Changing a minibinder against a DUF930 domain, one mutant at a time

A tryptophan in a loop, one residue from the end of the chain, was the most distinctive feature of this site. It belonged to the target, a DUF930 domain-containing protein from Hyphomicrobiales, and shared the surface with several arginines and some leucine and methionine side chains. The binder was a 66-residue miniprotein. None of the binders here was made or assayed, so all structures and effects on binding are computed predictions.

Target sequence: MIALSLLAPSLVPRSFADDARTRASLQRLDLQMRLEQVCDLEAMERIGHETSLYRPDRAKSDVISHPKHLGDILSASGAAFRSGGRWYALSFICKASADHLKVLTFDYRIGDVIPEAKWTDYGLWR

Starting binder sequence: MKKKLSSDDVLYPMLSGLNFPGDPDSLKTPEGIVYYVEETDTYLLVKWRDSDGREHEKKYKLAPKQ

In silico complex, binder last:
């Protein structure tokens, strides 16, 4: 009996946060830092998947302003992501599981490109 | 002498942006070149130099050991 390889797509990890190596790294972090990192990963995956314009290779929740931690929810109104050598303003609300290893909900809004003149003040780089 | 780096020591804080530390032998990451790693019971400190030569550092708070 030949099982169709159609089962293989269901075996592929859905995101970086689902990868075993990623989970091991996240588990080394305290819960607050873990929430920030798992949400940043989700931001990149969602933006890259849901837009044709952006290919994020970095996201940071703590750029223009500090994110707010509300239990398992990270509210980041001053985040940013890098795509194509430019940084873009980003706001998101991210809810994770209690162990902060999996994102349950993620809502975001992409803002304007961040002028290169501001990168040093925001801790950004090319 | 710099500490010898492993993929586990720099792996995920550097990957929070997308980077698997895919080649630990190079010390090179999409963020730049990691040149210092310090791990204690409470934090992992990573220092790297970006492609413009600017130095950066980040301290990642670690979960308490069991």
């Amino acid at each position: 009996m030949i099982a169709l390889s159609l089962l293989a797509p269901s075996l592929v990890p859905r995101s970086f946060a689902d990868d075993a190596r990623t989970r091991a790294s996240l588990q080394r972090l305290d819960l607050q830092m873990r929430l920030e990192q798992v949400c940043d990963l989700e931001a990149m995956e969602r933006i890259g998947h849901e837009t044709s314009l952006y290919r994020p290779d970095r996201a940071k929740s703590d750029v223009i302003s500090h994110p707010k931690h509300l239990g398992d929810i990270l509210s980041a109104s001053g985040a940013a992501f890098r795509s194509g050598g430019r940084w873009y303003a980003l706001s998101f609300i991210c809810k994770a599981s209690a162990d902060h290893l999996k994102v349950l909900t993620f809502d975001y809004r992409i803002g304007d490109v961040i002028p290169e003149a501001k990168w040093t003040d925001y801790g950004l780089w090319r | 002498m710099k500490k010898k780096l492993s993929s586990d020591d720099v792996l995920y804080p550097m990957l929070s942006g997308l980077n698997f530390p895919g080649d630990p032998d190079s010390l090179k990451t999409p963020e730049g070149i990691v040149y210092y790693v310090e791990e204690t019971d409470t934090y992992l400190l990573v220092k790297w130099r970006d492609s413009d030569g600017r130095e950066h550092e980040k301290k990642y708070k670690l979960a308490p050991k069991q």

In the starting model, binder Glu31, Asp50 and His56 gathered around that tryptophan, target Trp125. The binder's fourth strand and tail ran along target Arg28, Leu29, Asp30 and Met33, while a loop near its N-terminus reached target Thr22, Ser25, Gln37 and Arg58. A script chose the changes, all of them in the binder. Each mutant was built on and compared with the baseline, meaning the best design up to that point.

The first mutant was Asp52→Glu, at a loop residue that only grazed target Arg126. Predicted binding was unchanged, and the change was dropped. Glu52 found no lasting partner. The binder shifted, gaining contacts with target Arg28 and Leu29 while losing some with Trp125, and these may have offset each other.

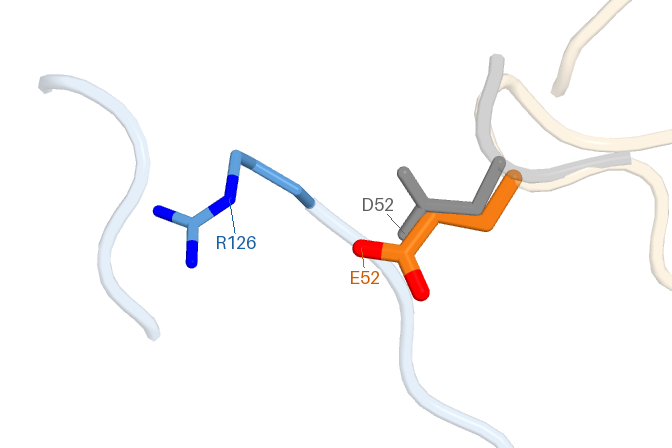
Asp52→Glu near target Arg126, with the old side chain in gray, the new one in orange and target residues in blue. Throughout, dashed lines are the polar contacts of just the one model drawn; the text follows the consensus of the predictions, so the two can differ.

Arg54→Ile altered a fourth-strand residue that brushed target Thr120. It was predicted to bind about as well as the baseline and was not kept. Isoleucine brushed the same threonine, suggesting that this position was too peripheral for its charge to matter much.

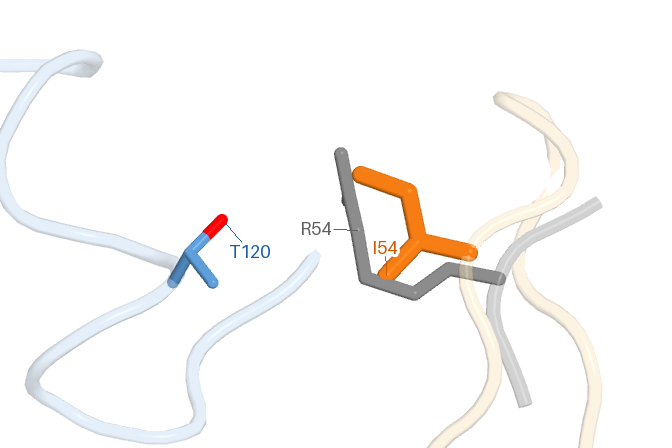
Arg54→Ile beside target Thr120.

Arg54→Glu came next, together with Lys61→Arg. Binder Lys61, also on the fourth strand, rested against target Asp30 and shared a backbone hydrogen bond with it. The pair was expected to leave affinity where it was, so the starting design remained the baseline. Glu54 had no steady contact, whereas Arg61 kept the backbone bond, added a salt bridge to Asp30 and reached target Met33. Exposed salt bridges compete with water and often contribute little, which may have applied here.

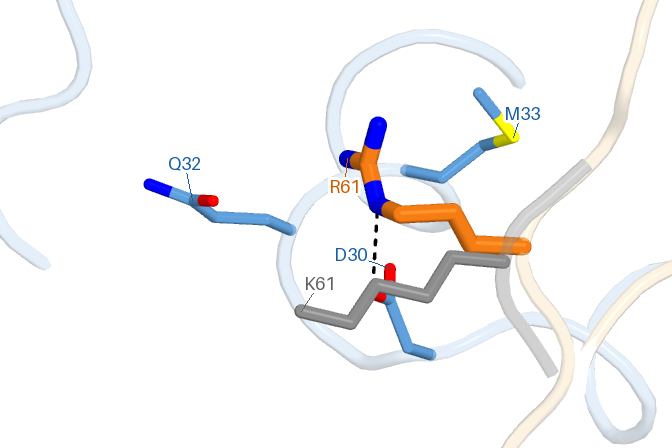
Lys61→Arg with target Asp30, Gln32 and Met33.

Trp48→Phe and Arg49→Tyr changed neighbors on the third strand, neither of which had a steady contact with the target. This mutant was predicted to strengthen binding and became the baseline. Phe48 now lay against target Trp125, while Tyr49 stayed out of contact. The binder also resettled. The backbone of its Pro30 bonded to target Arg82, and its Glu31 gained a salt bridge to target Lys60 and bonded to Trp125 through the backbone, giving up its earlier contacts with that residue. Binder Met14 lost a backbone bond to target Arg58. The smaller ring may have fitted better beside Trp125, but neither change was tried alone.

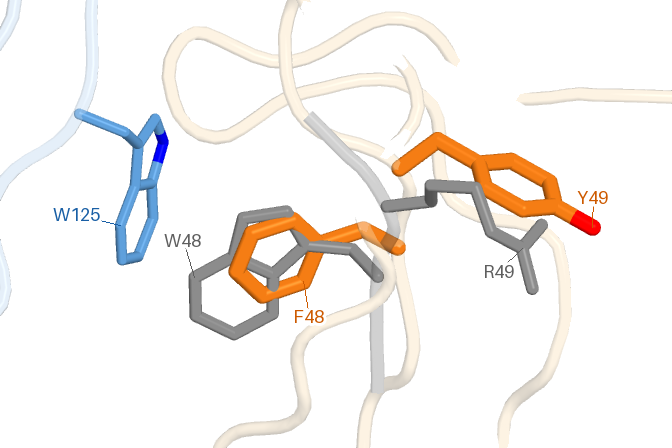
Trp48→Phe and Arg49→Tyr with target Trp125.

Asp8→Trp and Glu39→Trp replaced two acids near target Arg28. Asp8, in the N-terminal loop, touched it lightly, and Glu39, on the second strand, formed a salt bridge with it. Predicted binding was sharply reduced, and the mutant was discarded. No reliable placement of the binder emerged. Trading negative charge for bulky rings beside an arginine was a plausible cause, though the blame could not be divided between them.

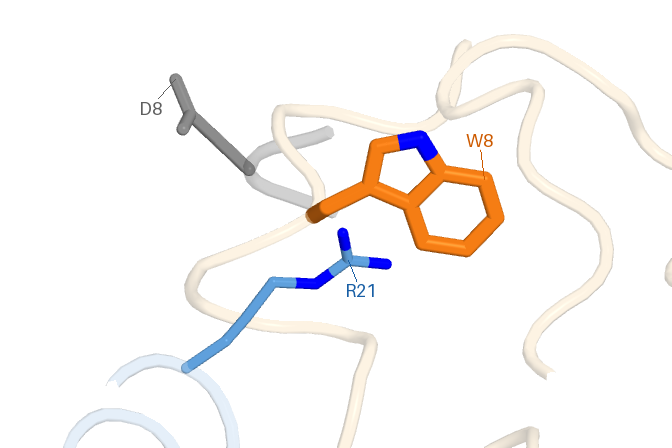
Asp8→Trp near target Arg21, with the mutant laid onto the earlier design's position.

Tyr12→Gln and Leu15→Tyr both fell in the N-terminal loop, where Tyr12 skimmed target Arg21 and Ser25 and Leu15 leaned on target Gln37. Together they were predicted to weaken binding and were rejected. The binder moved, and neither new side chain held a contact. Glutamine offered less nonpolar surface than the ring it replaced, and tyrosine may have been too large or polar for the leucine's place.

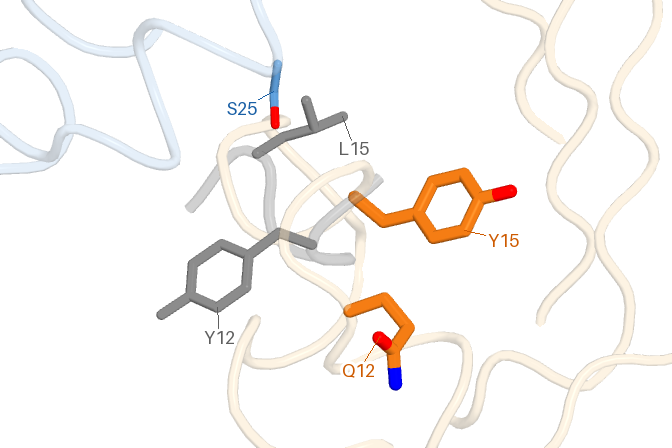
Leu15→Tyr and Tyr12→Gln near target Ser25, with the old binder laid onto the new position.

Leu15→Lys changed that same neighbor of target Gln37 on its own. It was expected to reduce affinity, so leucine stayed. The binder shifted again, leaving Lys15 only fleeting contacts with target Arg21, Thr22 and Ser25, and a new salt bridge from binder Asp8 to Arg21 did not compensate. Both replacements at position 15 lost the Gln37 contact, suggesting that a compact nonpolar side chain seated the loop best.

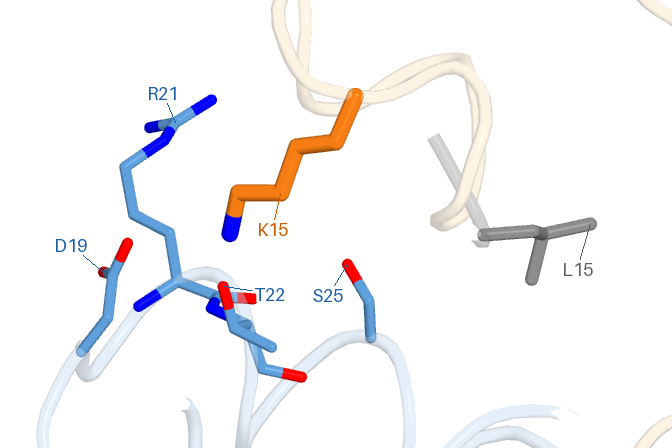
Leu15→Lys with target Asp19, Arg21, Thr22 and Ser25, the old binder laid onto the new position.

Tyr60→Glu changed a fourth-strand ring that lay across target Leu29 and Met33. This was predicted to destabilize the complex severely and was not carried forward. The binder no longer had a dependable docked position. A carboxylate is costly to bury against leucine and methionine, so the likely problem was exchanging a broad hydrophobic contact for a charge.

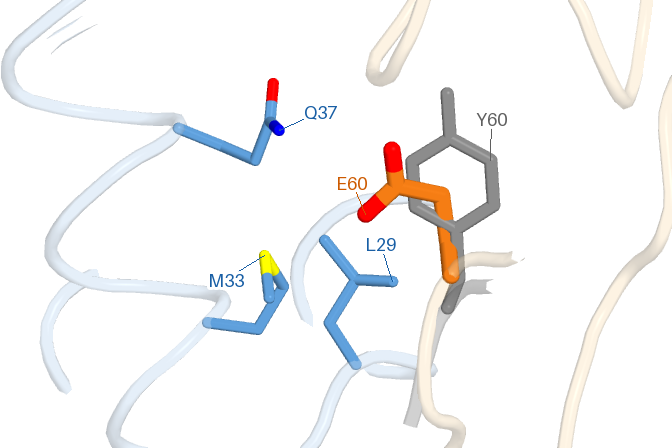
Tyr60→Glu with target Leu29, Met33 and Gln37.

His56→Met, on the same strand, replaced one of the side chains touching target Trp125. The mutant was predicted to bind far worse and was set aside. Met56 made no steady contact, binder Phe48 came off Trp125, and binder Glu31 lost its backbone bond to it. Binder Lys58 also ended up near the like-charged target Lys60. The flat histidine ring seemed to support the whole arrangement around the tryptophan in a way that a flexible chain could not.

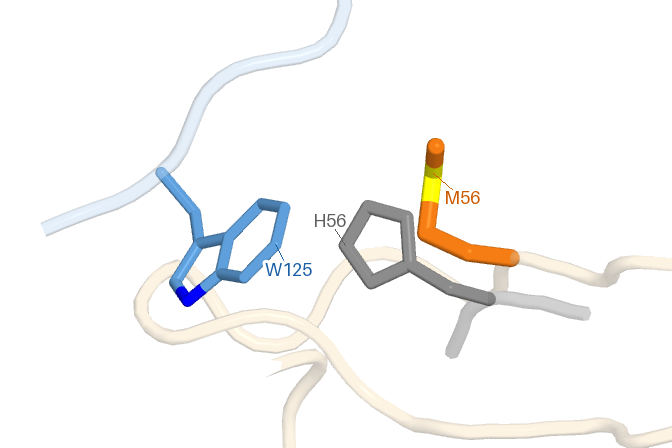
His56→Met beside target Trp125.

With Lys59→Arg, the change fell on a fourth-strand residue at the fringe of target Met33. No real difference in binding was predicted, and lysine was retained. Arginine was just as marginal a contact, as might be expected from one long cation replacing another, although binder Glu31 did regain contact with the Trp125 surface.

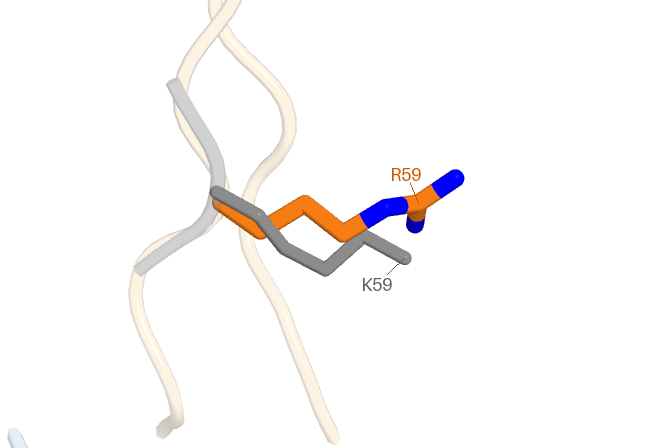
Lys59→Arg, with no target residue close enough to be drawn.

Leu11→Ala shortened a loop side chain that nestled among target Ser25, Arg28 and Leu29. Predicted binding was reduced, and the baseline stood. Alanine reached none of them. As the binder shifted, its Asp52 met target Arg126, but its Tyr60 left Met33 and its Glu31 lost the bridge to Lys60. Leucine's bulk probably helped hold the rest of the interface in register.

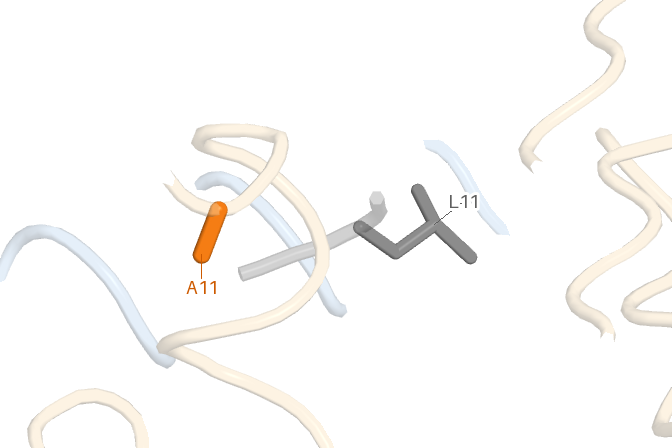
Leu11→Ala, with the old binder laid onto the new position and no target residue close enough to be drawn.

Pro30→Ile was combined with Phe48→Ala. The backbone of binder Pro30, in a loop, accepted a hydrogen bond from target Arg82, and Phe48 sat against target Trp125. A large loss of affinity was predicted, and both changes were dropped. The modelling gave no trustworthy complex. Removing the ring, loosening the loop, or both could have been responsible.

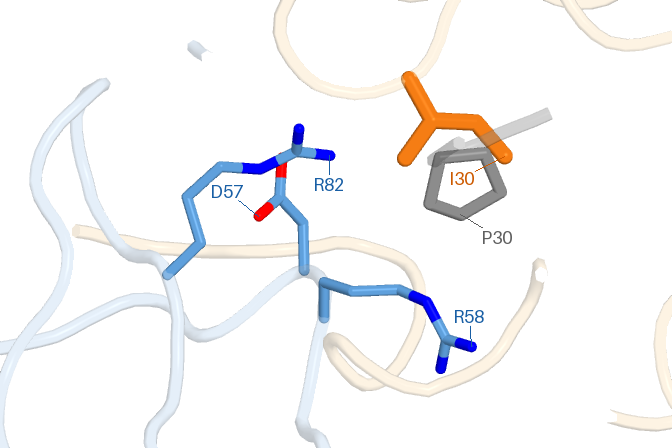
Pro30→Ile with target Asp57, Arg58 and Arg82, the mutant laid onto the earlier design's position.

Pro13→Ala changed a residue of the N-terminal loop that had no steady target contact. It was expected to enhance affinity and became the new baseline. Ala13 made no contact either, but its neighbors did: binder Asp8 formed a salt bridge with target Arg28, Asp9 formed one with target Arg21, and Tyr12 settled on target Thr22. Releasing proline's backbone constraint probably let the loop bring its acids to the arginines.

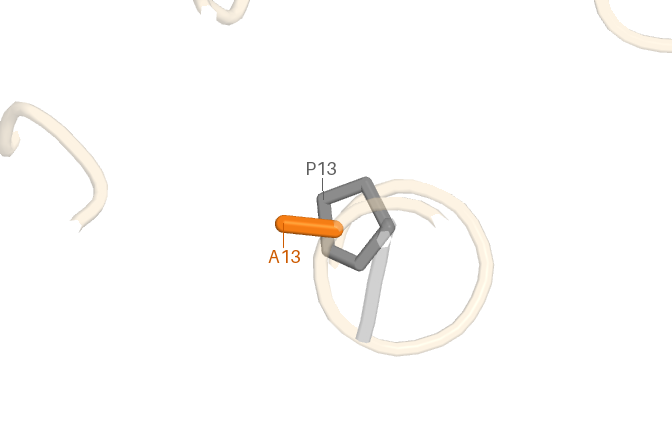
Pro13→Ala, with no target residue close enough to be drawn.

Glu31→Val and His56→Ser were made together. Binder Glu31, in a loop, bridged to target Arg58 and Lys60 and bonded to Trp125 through its backbone, while His56 touched Trp125. The pair was predicted to weaken binding and was not adopted. Val31 merely grazed Trp125, Ser56 had no steady contact, and binder Pro30 lost its bond to target Arg82. Serine, like methionine, lacked the ring at position 56, and valine could not pair with cations. The contacts did not explain why the predicted loss was smaller than with His56→Met alone.

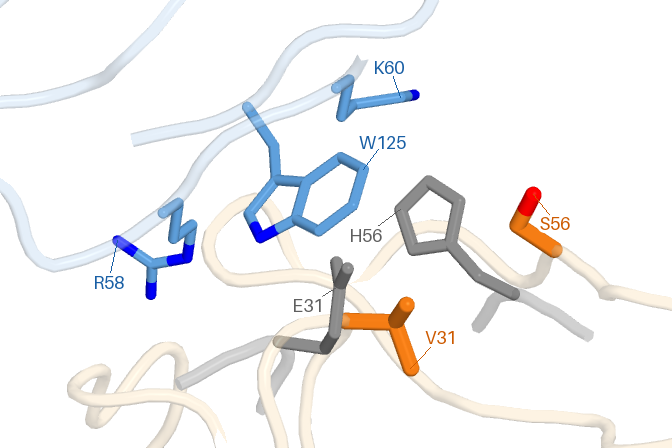
Glu31→Val and His56→Ser with target Arg58, Lys60 and Trp125.

Met14→His altered a loop residue with no lasting target contact in this baseline. The mutant was predicted to bind worse, so methionine remained. His14 only brushed target Arg58, and the contacts offered no clear explanation.

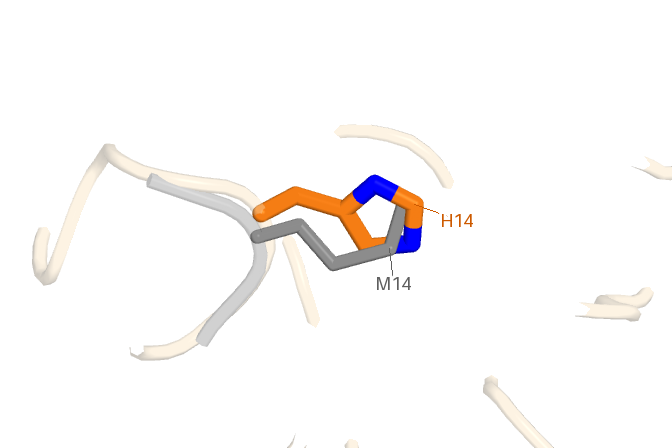
Met14→His, with no target residue close enough to be drawn.

Gly17→Pro and Lys61→Pro introduced prolines at a loop position without steady contact and at the strand position that lay against and bonded to target Asp30. Predicted binding was improved, and this mutant took over as the baseline. Pro17 rested on target Met44. Pro61 reached target Met33 and kept the backbone bond to Asp30, which proline can accept through its carbonyl. Binder Tyr12 moved from target Thr22 to Phe16, Met14 recovered its backbone bond to Arg58, and Leu15 lost contacts with Ser25 and Leu29. Added rigidity and nonpolar contact may both have helped. Neither proline could be credited alone, and Arg61 had earlier reached Met33 without a predicted gain.

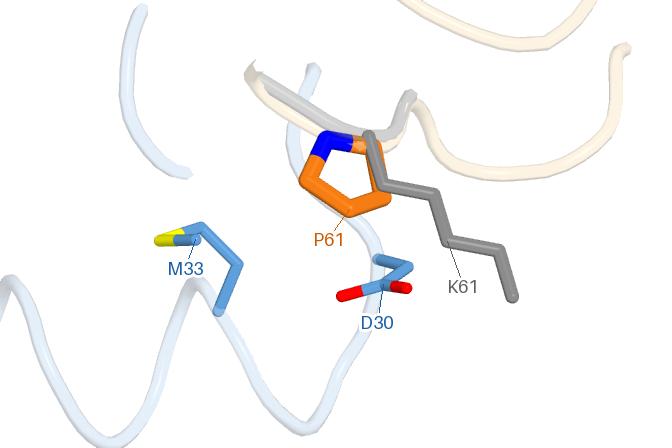
Lys61→Pro with target Asp30 and Met33.

Asp50→Phe put a ring at a third-strand position already touching target Trp125. It was predicted to destabilize the complex and was left behind. Phe50 did contact the tryptophan, but binder Phe48 lost its place there, and the backbone bonds from binder Glu31 to Trp125 and from Met14 to Arg58 disappeared. Gains at target Ser25, Arg28 and Arg58 did not make up for this. The extra ring apparently competed for space that was already well used.

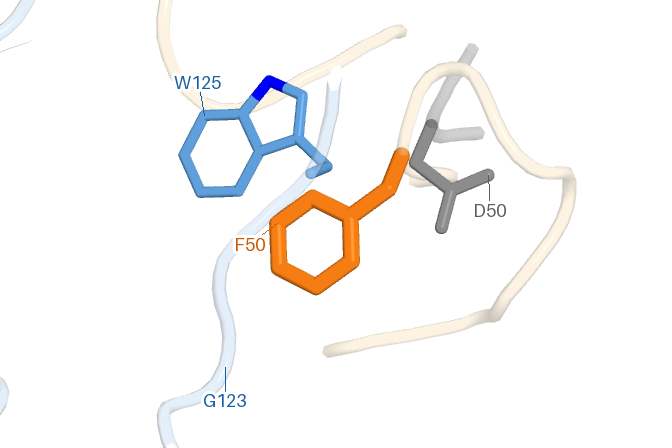
Asp50→Phe with target Gly123 and Trp125.

Asp8→Glu and Leu18→Thr changed the N-terminal loop, where Asp8 formed its salt bridge with target Arg28 and Leu18 lightly touched target Asp57. Predicted affinity was essentially the same, and neither was kept. Glu8 stayed against Arg28 without the salt bridge, Thr18 had no steady contact, and binder Ser16 met target Phe16. That particular bridge therefore seemed dispensable, at least with an acid still nearby.

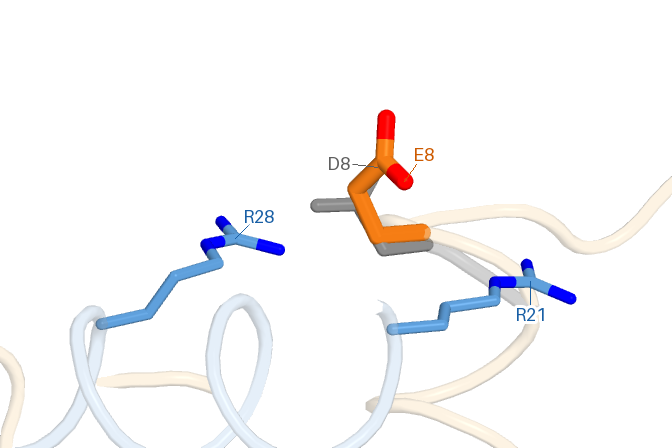
Asp8→Glu with target Arg21 and Arg28.

Ser7→Asp added an acid at a loop position on the edge of target Arg28. It was predicted neither to strengthen nor to weaken binding, and serine stayed. Asp7 remained at the margin, while binder Pro30 gained contact with target Arg58. With binder Asp8 and Glu39 already serving Arg28, another acid probably had little to add.

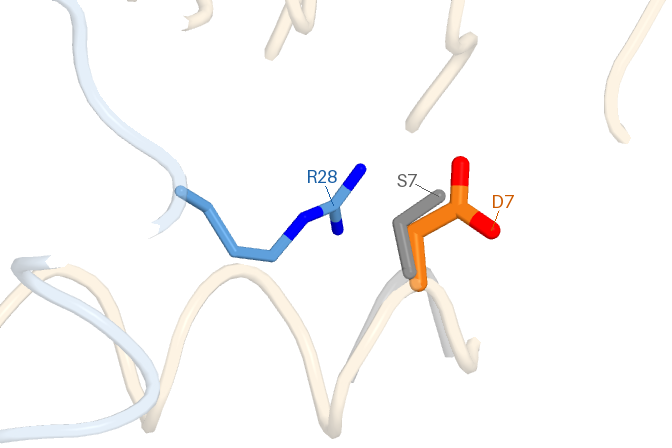
Ser7→Asp near target Arg28.

The best design overall was the baseline carrying Pro13→Ala, Gly17→Pro, Trp48→Phe, Arg49→Tyr and Lys61→Pro. It was predicted to bind far better than the starting design, with a confidently modelled interface.

Final binder sequence: MKKKLSSDDVLYAMLSPLNFPGDPDSLKTPEGIVYYVEETDTYLLVKFYDSDGREHEKKYPLAPKQ

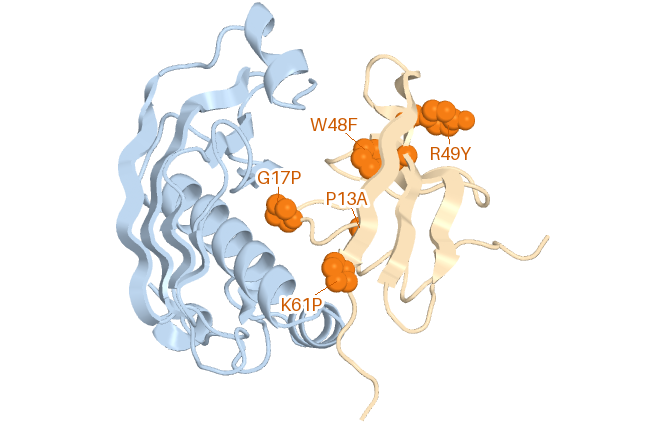
The whole final complex, with the target in pale blue, the binder in pale orange and side chains that differ from the start as orange spheres.

For this target, the predictions favored close nonpolar contact in two places. Target Trp125 was best served by binder His56 and Phe48, with a small residue such as Asp50 alongside. Target Leu29 and Met33 favored the ring of binder Tyr60 and the bulk of Leu11, with Leu15 near target Gln37. Around these, the preferred designs kept binder Glu31 facing target Arg58 and Lys60, acids at 8, 9 and 39 facing Arg21 and Arg28, and backbone bonds from binder positions 61 and 63 to target Asp30 and Arg28. They had alanine at 13 and prolines at 17 and 61, the latter tested only as a pair, while binder positions 7, 52, 54 and 59 tolerated the changes tried. The predictions argued against putting charge at 15 or 60, shrinking Leu11, placing histidine at 14, replacing the acids near Arg28 with bulky rings, and either stripping or crowding the rings around Trp125.